# Fitting a Minibinder to a DUF3820 Family Protein

The site on this target, a DUF3820 family protein from Pseudomonadota, poses a problem of mixed chemistry. Its helices present leucines and prolines alongside charged and polar side chains, so a binder must cover a greasy surface while accommodating groups that prefer water or a polar partner.

Target sequence: MNPEKLKLLVAREMPFGKYQGRLLADLPGDYLNWFARQGFPAGELGSLLALMHEIDHNGLSALLDPLRTRPREPLRPGPSKTPIRFN

Starting minibinder, 63 residues: GNEEEEEFEFESEEEYLRFLMTLLKAIRNKSFRRSREFREFLRKVSKNPKLARIVRRAIERSR

Predicted structure:
């Protein structure tokens, strides 16, 4: 599996349907389950929805939070990267 | 301000993504759960109680 798919879950928006415009990682579990029962769409979107369904189904959604875009801290100018923290 | 940081943290996004990939592999592949790689993964996870709880529940659900 491509690690970039995990980042896409918190970057891509649902392009259609009841939750159009919502991040894929923010889609409700019941909605993802519905796709699992009837079939995920073809192509990249379908693979992302299947991955998100797997993450949600196993209770892992909170593990996506460190990958979400965060506001830059204006009081800390500089080139250093901020470590990823899980709290 | 307060500087109460968890001692355990990932040093980079790449490290964290690798961590998540290992967990998903273990969910998908029960034989991998017996590997040395996954045992080392669990040892690292045990350093953060919140993370350990999430991982343990996921493994139990996928048995």
């Amino acid at each position: 599996m491509n690690p970039e798919k995990l980042k896409l879950l918190v970057a891509r928006e649902m392009p259609f349907g009841k939750y159009q415009g919502r991040l894929l990682a923010d889609l409700p579990g019941d909605y993802l389950n519905w796709f699992a029962r009837q079939g995920f769409p073809a192509g990249e979107l379908g693979s992302l929805l299947a991955l998100m369904h797997e993450i949600d189904h196993n209770g892992l959604s909170a593990l996506l939070d460190p990958l979400r875009t965060r506001p830059r801290e204006p009081l800390r100018p500089g080139p250093s990267k901020t470590p990823i923290r899980f709290n | 301000g307060n500087e109460e940081e968890e001692e355990f943290e990932f040093e980079s996004e790449e490290e964290y993504l690798r961590f998540l990939m290992t967990l998903l592999k273990a969910i998908r592949n029960k034989s991998f759960r017996r590997s040395r790689e996954f045992r080392e993964f669990l040892r690292k996870v045990s350093k953060n109680p919140k993370l350990a709880r999430i991982v343990r529940r996921a493994i139990e659900r996928s048995r």

All structures and outcomes here are computed predictions, and none has been tested in the laboratory. Each mutant is built from and compared with the parent sequence, meaning the best design up to that point.

## 1. F10->W and R61->L

The binder's F10, in a loop, forms a backbone-to-backbone hydrogen bond with target I84, while R61, in helix 4, rests against target N58. The double mutant scores below the parent sequence and is set aside.

W10 has no lasting contact with the target, whereas L61 still meets N58. The lost hydrogen bond may be the cost, although this comparison cannot separate the swaps.

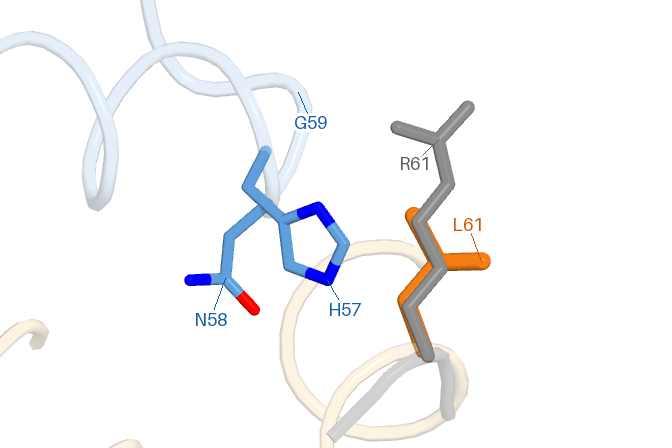
R61->L near target H57, N58 and G59, with the old side chain gray, the new one orange and target residues blue. These views use one predicted model apiece and draw its polar contacts as dashes; a bond that most other predictions lack is treated as absent in the text.

## 2. E9->G and K50->E

Binder loop residue E9 forms a salt bridge with target R85. K50, in helix 4, lies against target F86 and N87 and hydrogen bonds to the N87 backbone. The mutant scores about level with the parent sequence, which is retained.

Neither G9 nor E50 keeps a steady contact, suggesting that these interactions with the target's C-terminal tail contribute little.

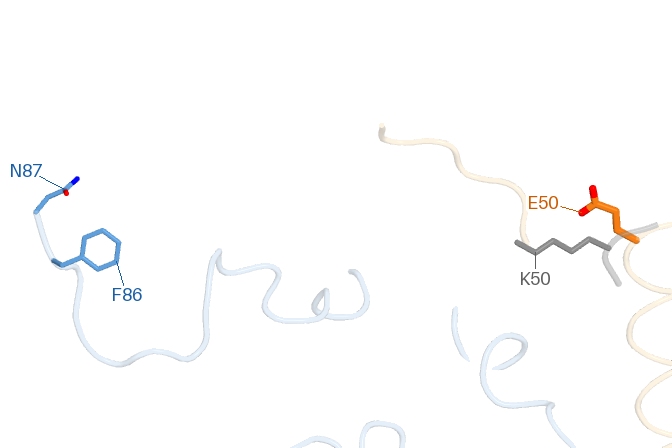
K50->E near target F86 and N87.

## 3. Y16->L and I27->N

Both positions lie in binder helix 1. Y16 hydrogen bonds to the backbone of target L63 and nestles among L63, P66, L67 and I84, while I27 touches target N58. The predicted effect is strongly negative, and the pair is rejected.

The mutant cannot be placed on the target with confidence, so its contacts are unknown. Leucine lacks tyrosine's ring and hydroxyl, and asparagine makes a nonpolar position polar. Either change could be responsible.

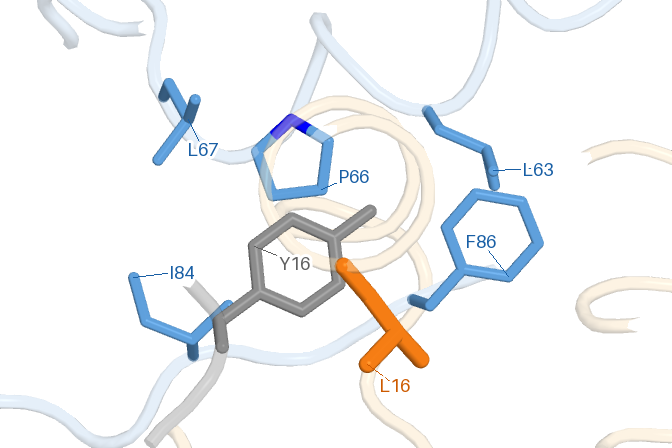
Y16->L, with the mutant overlaid on the earlier pose, near target L63, P66, L67, I84 and F86.

## 4. R28->Y

R28, in binder helix 1, lies against target E54 and forms a salt bridge with it. The swap is predicted to destabilize the complex greatly, so arginine stays.

Y28 finds no steady partner, and a new contact between binder L24 and target I55 does not compensate. The likely reason is that a neutral ring cannot replace a long, positively charged side chain opposite a carboxylate.

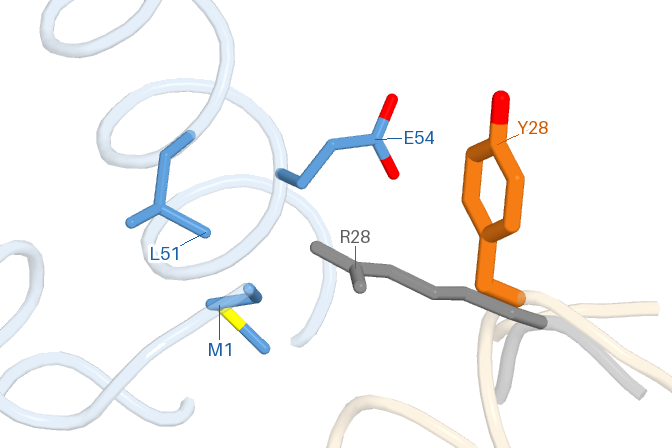
R28->Y near target M1, L51 and E54.

## 5. F41->M

F41 sits in binder helix 3 and has no sustained contact with the target. The mutant is superior by the score and becomes the parent sequence.

M41 also stays out of the interface, but binder F19 now touches target L63. A flexible methionine in place of a rigid ring may let the binder's helices settle differently, although this indirect route is only an inference.

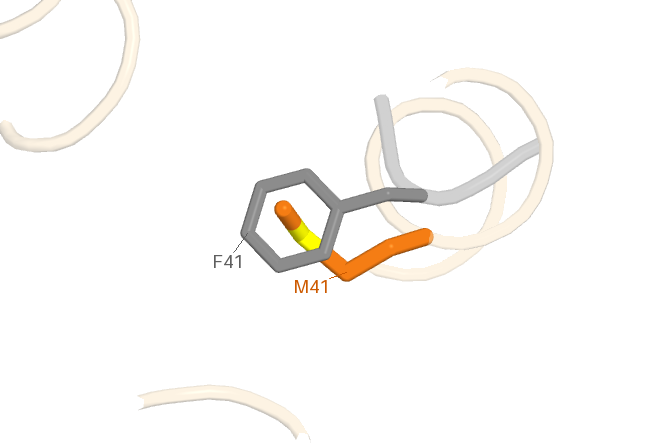
F41->M, with no target residue close enough to be drawn.

## 6. L17->D

L17, in binder helix 1, fits among target P3, L6, K7 and L67. The mutant scores far below the parent sequence and is discarded.

D17 keeps P3 and forms a salt bridge with K7, but it loses the target leucines, and binder E13 loses its own bridge to K7. The swap appears to trade one ion pair for another while giving up hydrophobic burial. A new salt bridge need not be a net gain.

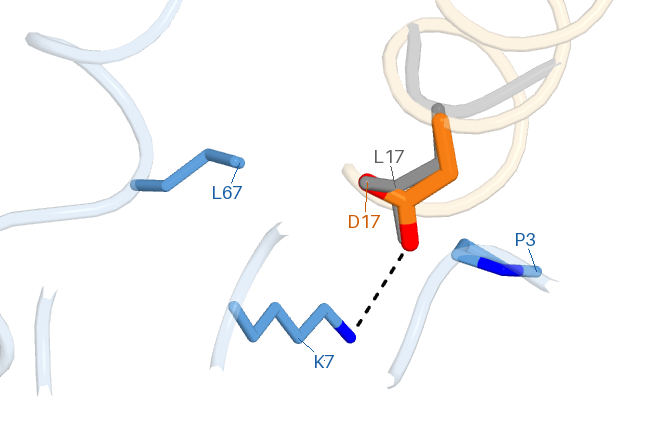
L17->D near target P3, K7 and L67, with the old binder overlaid on the new pose.

## 7. M21->F

M21, in binder helix 1, contacts M1, N2, P3 and L6 at the target's N-terminus. The swap is expected to hurt and is not kept.

F21 retains M1 and P3 but loses N2 and L6, while binder L24 picks up target I55. Both side chains are nonpolar, so shape probably matters: methionine can bend along a surface that a flat ring follows less well.

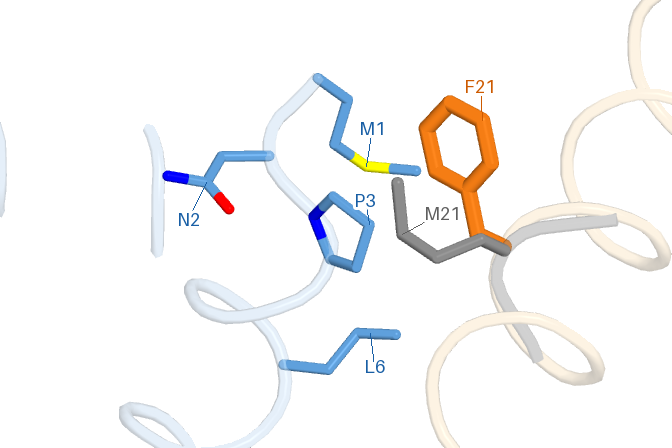
M21->F near target M1, N2, P3 and L6.

## 8. E7->K

The binder's E7 is a loop residue with no regular partner on the target. The predicted effect of reversing its charge is roughly neutral, and the parent sequence stands.

The new lysine makes no steady contact either, consistent with a position where charge matters little.

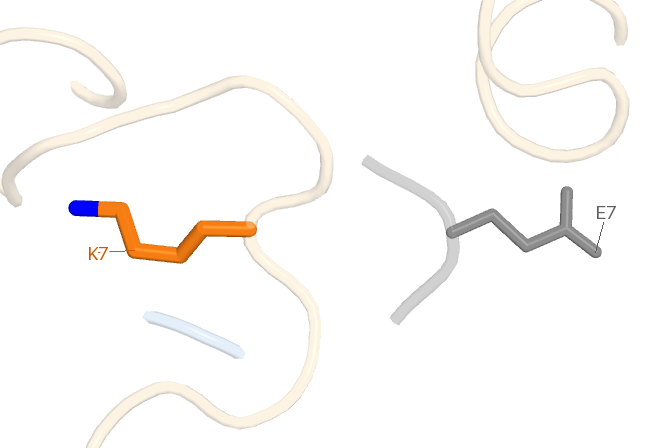
E7->K, with the old binder overlaid on the new pose and no target residue near enough to show.

## 9. G1->S and N2->P

These loop residues begin the binder chain, and neither engages the target steadily. The mutant scores above the parent sequence, so both swaps are carried forward with F41->M.

S1 and P2 make no lasting target contacts, so the contacts do not explain the gain. Both swaps restrict backbone freedom, but neither can be credited alone.

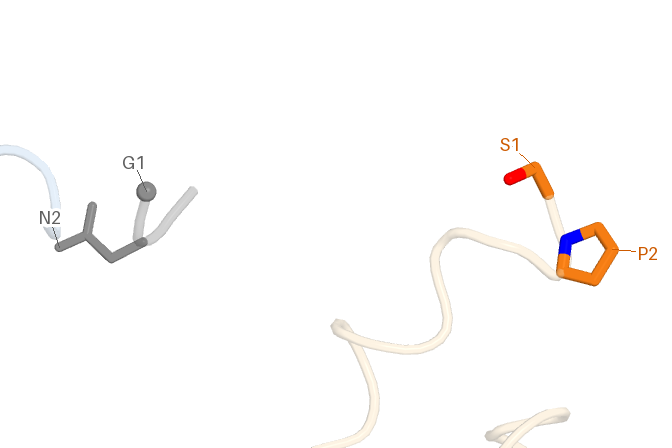
G1->S and N2->P, with the old binder overlaid on the new pose and no target residue near enough to show.

## 10. E13->G and R28->P

In binder helix 1, E13 forms a salt bridge with target K7, and R28 forms one with target E54. The mutant is far inferior by the score and is dropped.

Neither new residue holds a target contact, though binder L24 gains one with target M1. Besides removing the charge pairs, glycine and proline both tend to disrupt helices. Mutant 4 suggests that losing R28 could account for much of the damage, leaving the share of E13 uncertain.

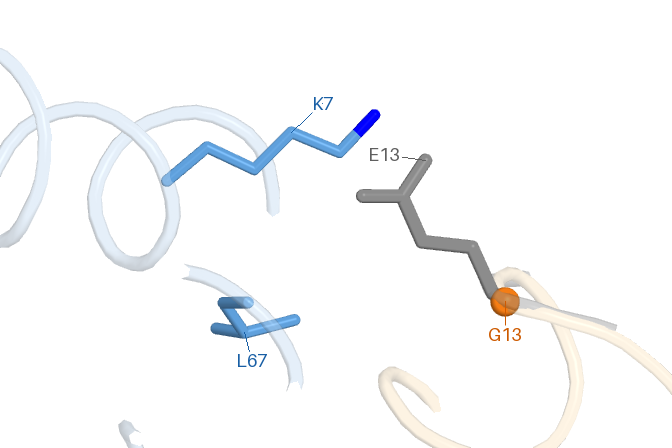
E13->G near target K7 and L67.

## 11. R61->L

The binder's R61, which leans on target N58 from helix 4, is now swapped alone. The score is essentially unchanged, and the parent sequence keeps arginine.

L61 only grazes target H57 and N58, so the arginine contact seems dispensable. This points toward F10->W as the liability in mutant 1, with the caution that the parent sequence has changed since then.

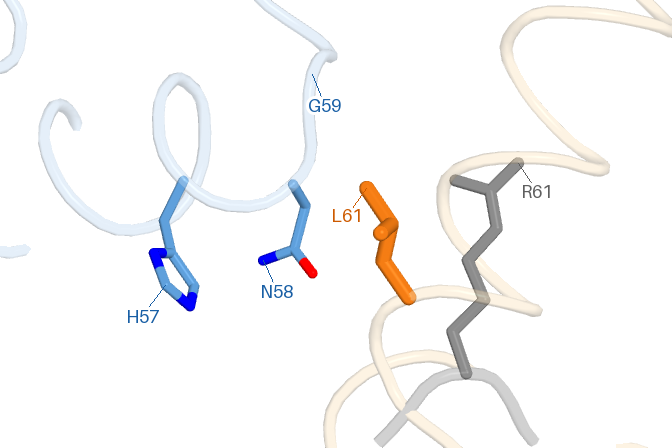
R61->L near target H57, N58 and G59.

## 12. Y16->K and L17->I

In binder helix 1, Y16 hydrogen bonds to the backbone of target L63 and covers P66 and L67. Its neighbor L17 meets target L6, K7 and L67. The pair is predicted to destabilize the complex severely and is not adopted.

K16 touches only P66, without the hydrogen bond, and I17 touches P3 and L67. Binder E13 loses its salt bridge to target K7. New contacts from binder L20 to target L60, and from binder L24 to target M1 and I55, do not make up the difference. Lysine probably suits this nonpolar patch poorly, and beta-branched isoleucine may fit less well than leucine, but their effects are not separated.

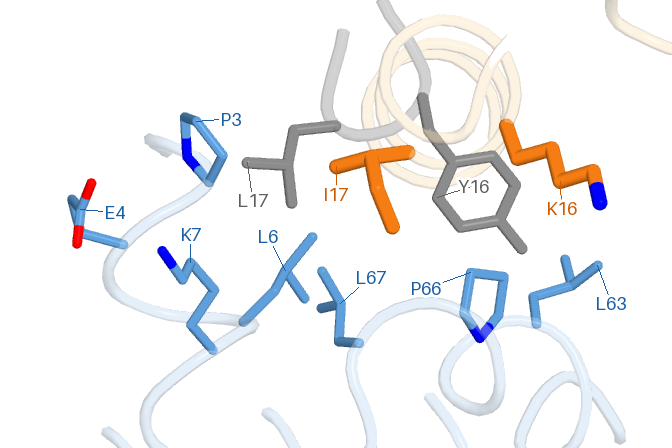
Y16->K and L17->I near target P3, L6, K7, L63, P66 and L67.

## 13. F19->W and R28->G

On binder helix 1, F19 lies against target L63, and R28 pairs with target E54. Together the swaps are expected to hurt badly, and the parent sequence is unchanged.

W19 still reaches L63, but G28 hardly brushes E54. Binder E13 gains target L67, and binder L24 gains target I55. The missing salt bridge is the likeliest cause, since tyrosine, proline and glycine at position 28 all accompany large losses. A cost from tryptophan cannot be excluded.

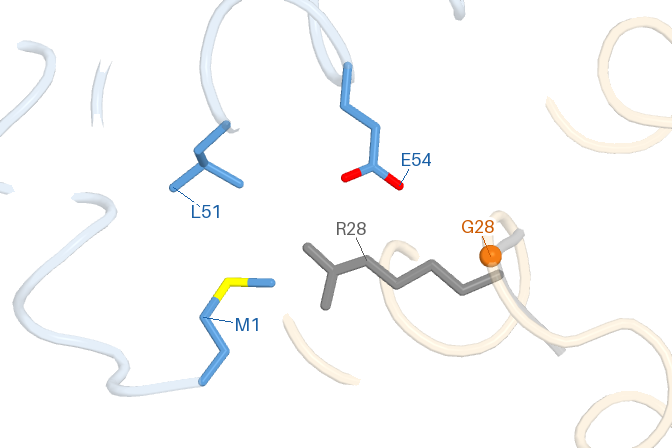
R28->G near target M1, L51 and E54.

## 14. I54->A

I54, in binder helix 4, presses against target L63. The predicted effect is negative, so isoleucine is retained.

A54 makes only glancing contact with target L60 and L63, while binder E13 gains target L67. Alanine favors helices, but its methyl group is probably too small to fill the space beside these leucines.

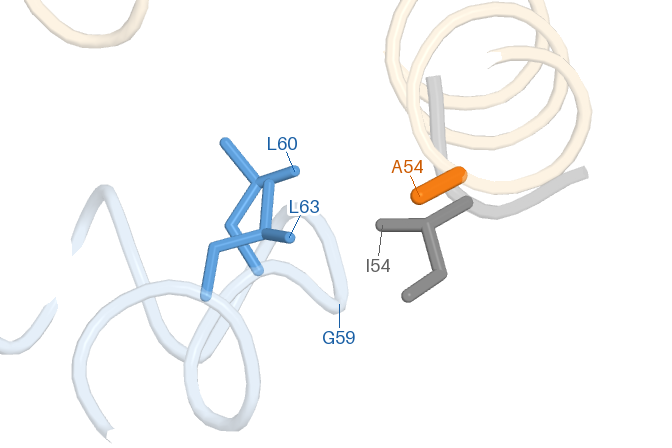
I54->A near target G59, L60 and L63.

## 15. E13->L and L17->Y

In binder helix 1, E13 pairs with target K7, and L17 sits against target L6, K7 and L67. The mutant is inferior by the score and is set aside.

The binder shifts on the target. L13 contacts target P3, E4, K7 and L67, while Y17 meets target M1, N2, P3 and L6 and hydrogen bonds to the M1 backbone. Binder E14 gains target P3, and binder L20 gains target I55. However, binder Y16, L20 and M21 lose target P66, L63 and M1, respectively. The new residues seem to win their contacts by displacing neighbors from a better fit.

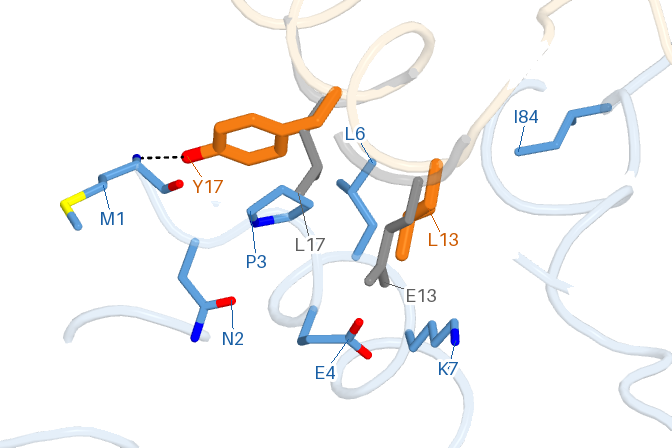
E13->L and L17->Y near target M1, N2, P3, E4, L6 and K7, with the old binder overlaid on the new pose.

## 16. K25->R

K25 belongs to binder helix 1 but has no steady contact with the target. The mutant scores on a par with the parent sequence and is not carried forward.

R25 likewise finds no partner. Exchanging positive side chains outside the interface presumably changes little.

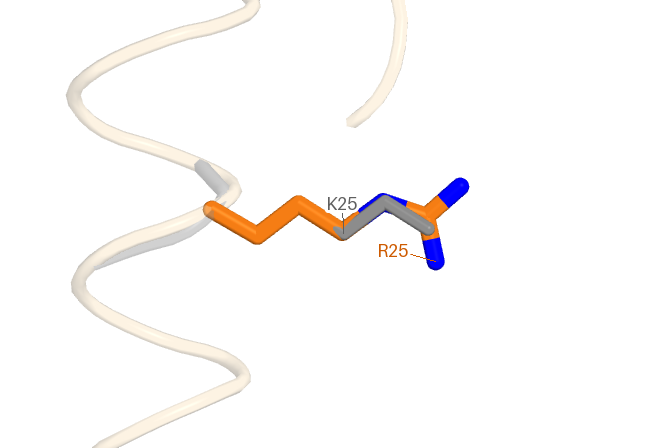
K25->R, with the old binder overlaid on the new pose and no target residue near enough to show.

## 17. R61->K

R61, in binder helix 4, touches target N58. The swap is expected neither to help nor to hurt, and arginine remains.

K61 hydrogen bonds to the backbone of target H57. Such a bond may merely replace one with water, which would fit the similar results for arginine, leucine and lysine here.

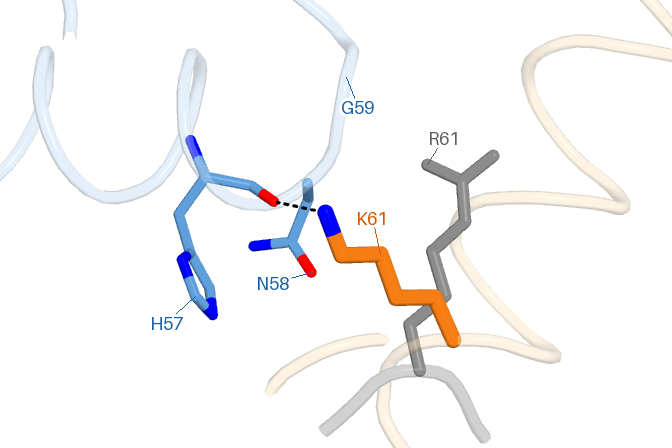
R61->K near target H57, N58 and G59.

## The resulting design

The best design overall is mutant 9, which carries G1->S, N2->P and F41->M.

Final sequence: SPEEEEEFEFESEEEYLRFLMTLLKAIRNKSFRRSREFREMLRKVSKNPKLARIVRRAIERSR

It scores far above the starting design, and its interface is predicted with confidence, although none of the swapped residues steadily touches the target. The starting contacts with the target's C-terminal tail are absent from this model.

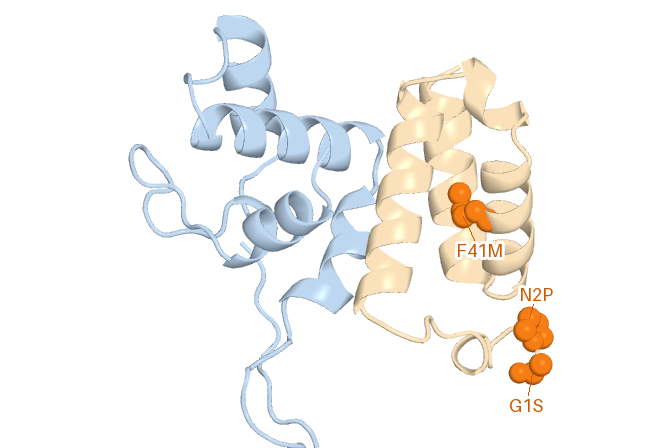
The whole final complex, with the target pale blue, the binder pale orange and side chains that differ from the start as orange spheres.

## What this target wants from a binder

The predictions favor a helix with a nonpolar face flanked by complementary charges. Single swaps give the clearest evidence, supporting binder R28 opposite target E54, leucine at binder position 17 against target L6 and L67, and flexible methionine at position 21 against the target's N-terminus. Tyrosine at binder position 16, which covers target P66 and L67 and bonds to the L63 backbone, also appears favored, as does binder E13 opposite target K7, though both are tested only in paired swaps.

Binder F19, L20, L23 and I27 complete the face of helix 1. From helix 4, A58 meets target L60, and position 54 favors a bulky nonpolar side chain beside target L63. Binder positions 7, 25 and 61 tolerate the swaps tried, contacts with the target's tail seem unnecessary, and changes outside the interface can raise the score.

The predictions disfavor removing the positive charge opposite target E54, placing charges on the leucine patch, shrinking the side chain at binder position 54, and introducing large rings where they cost established contacts.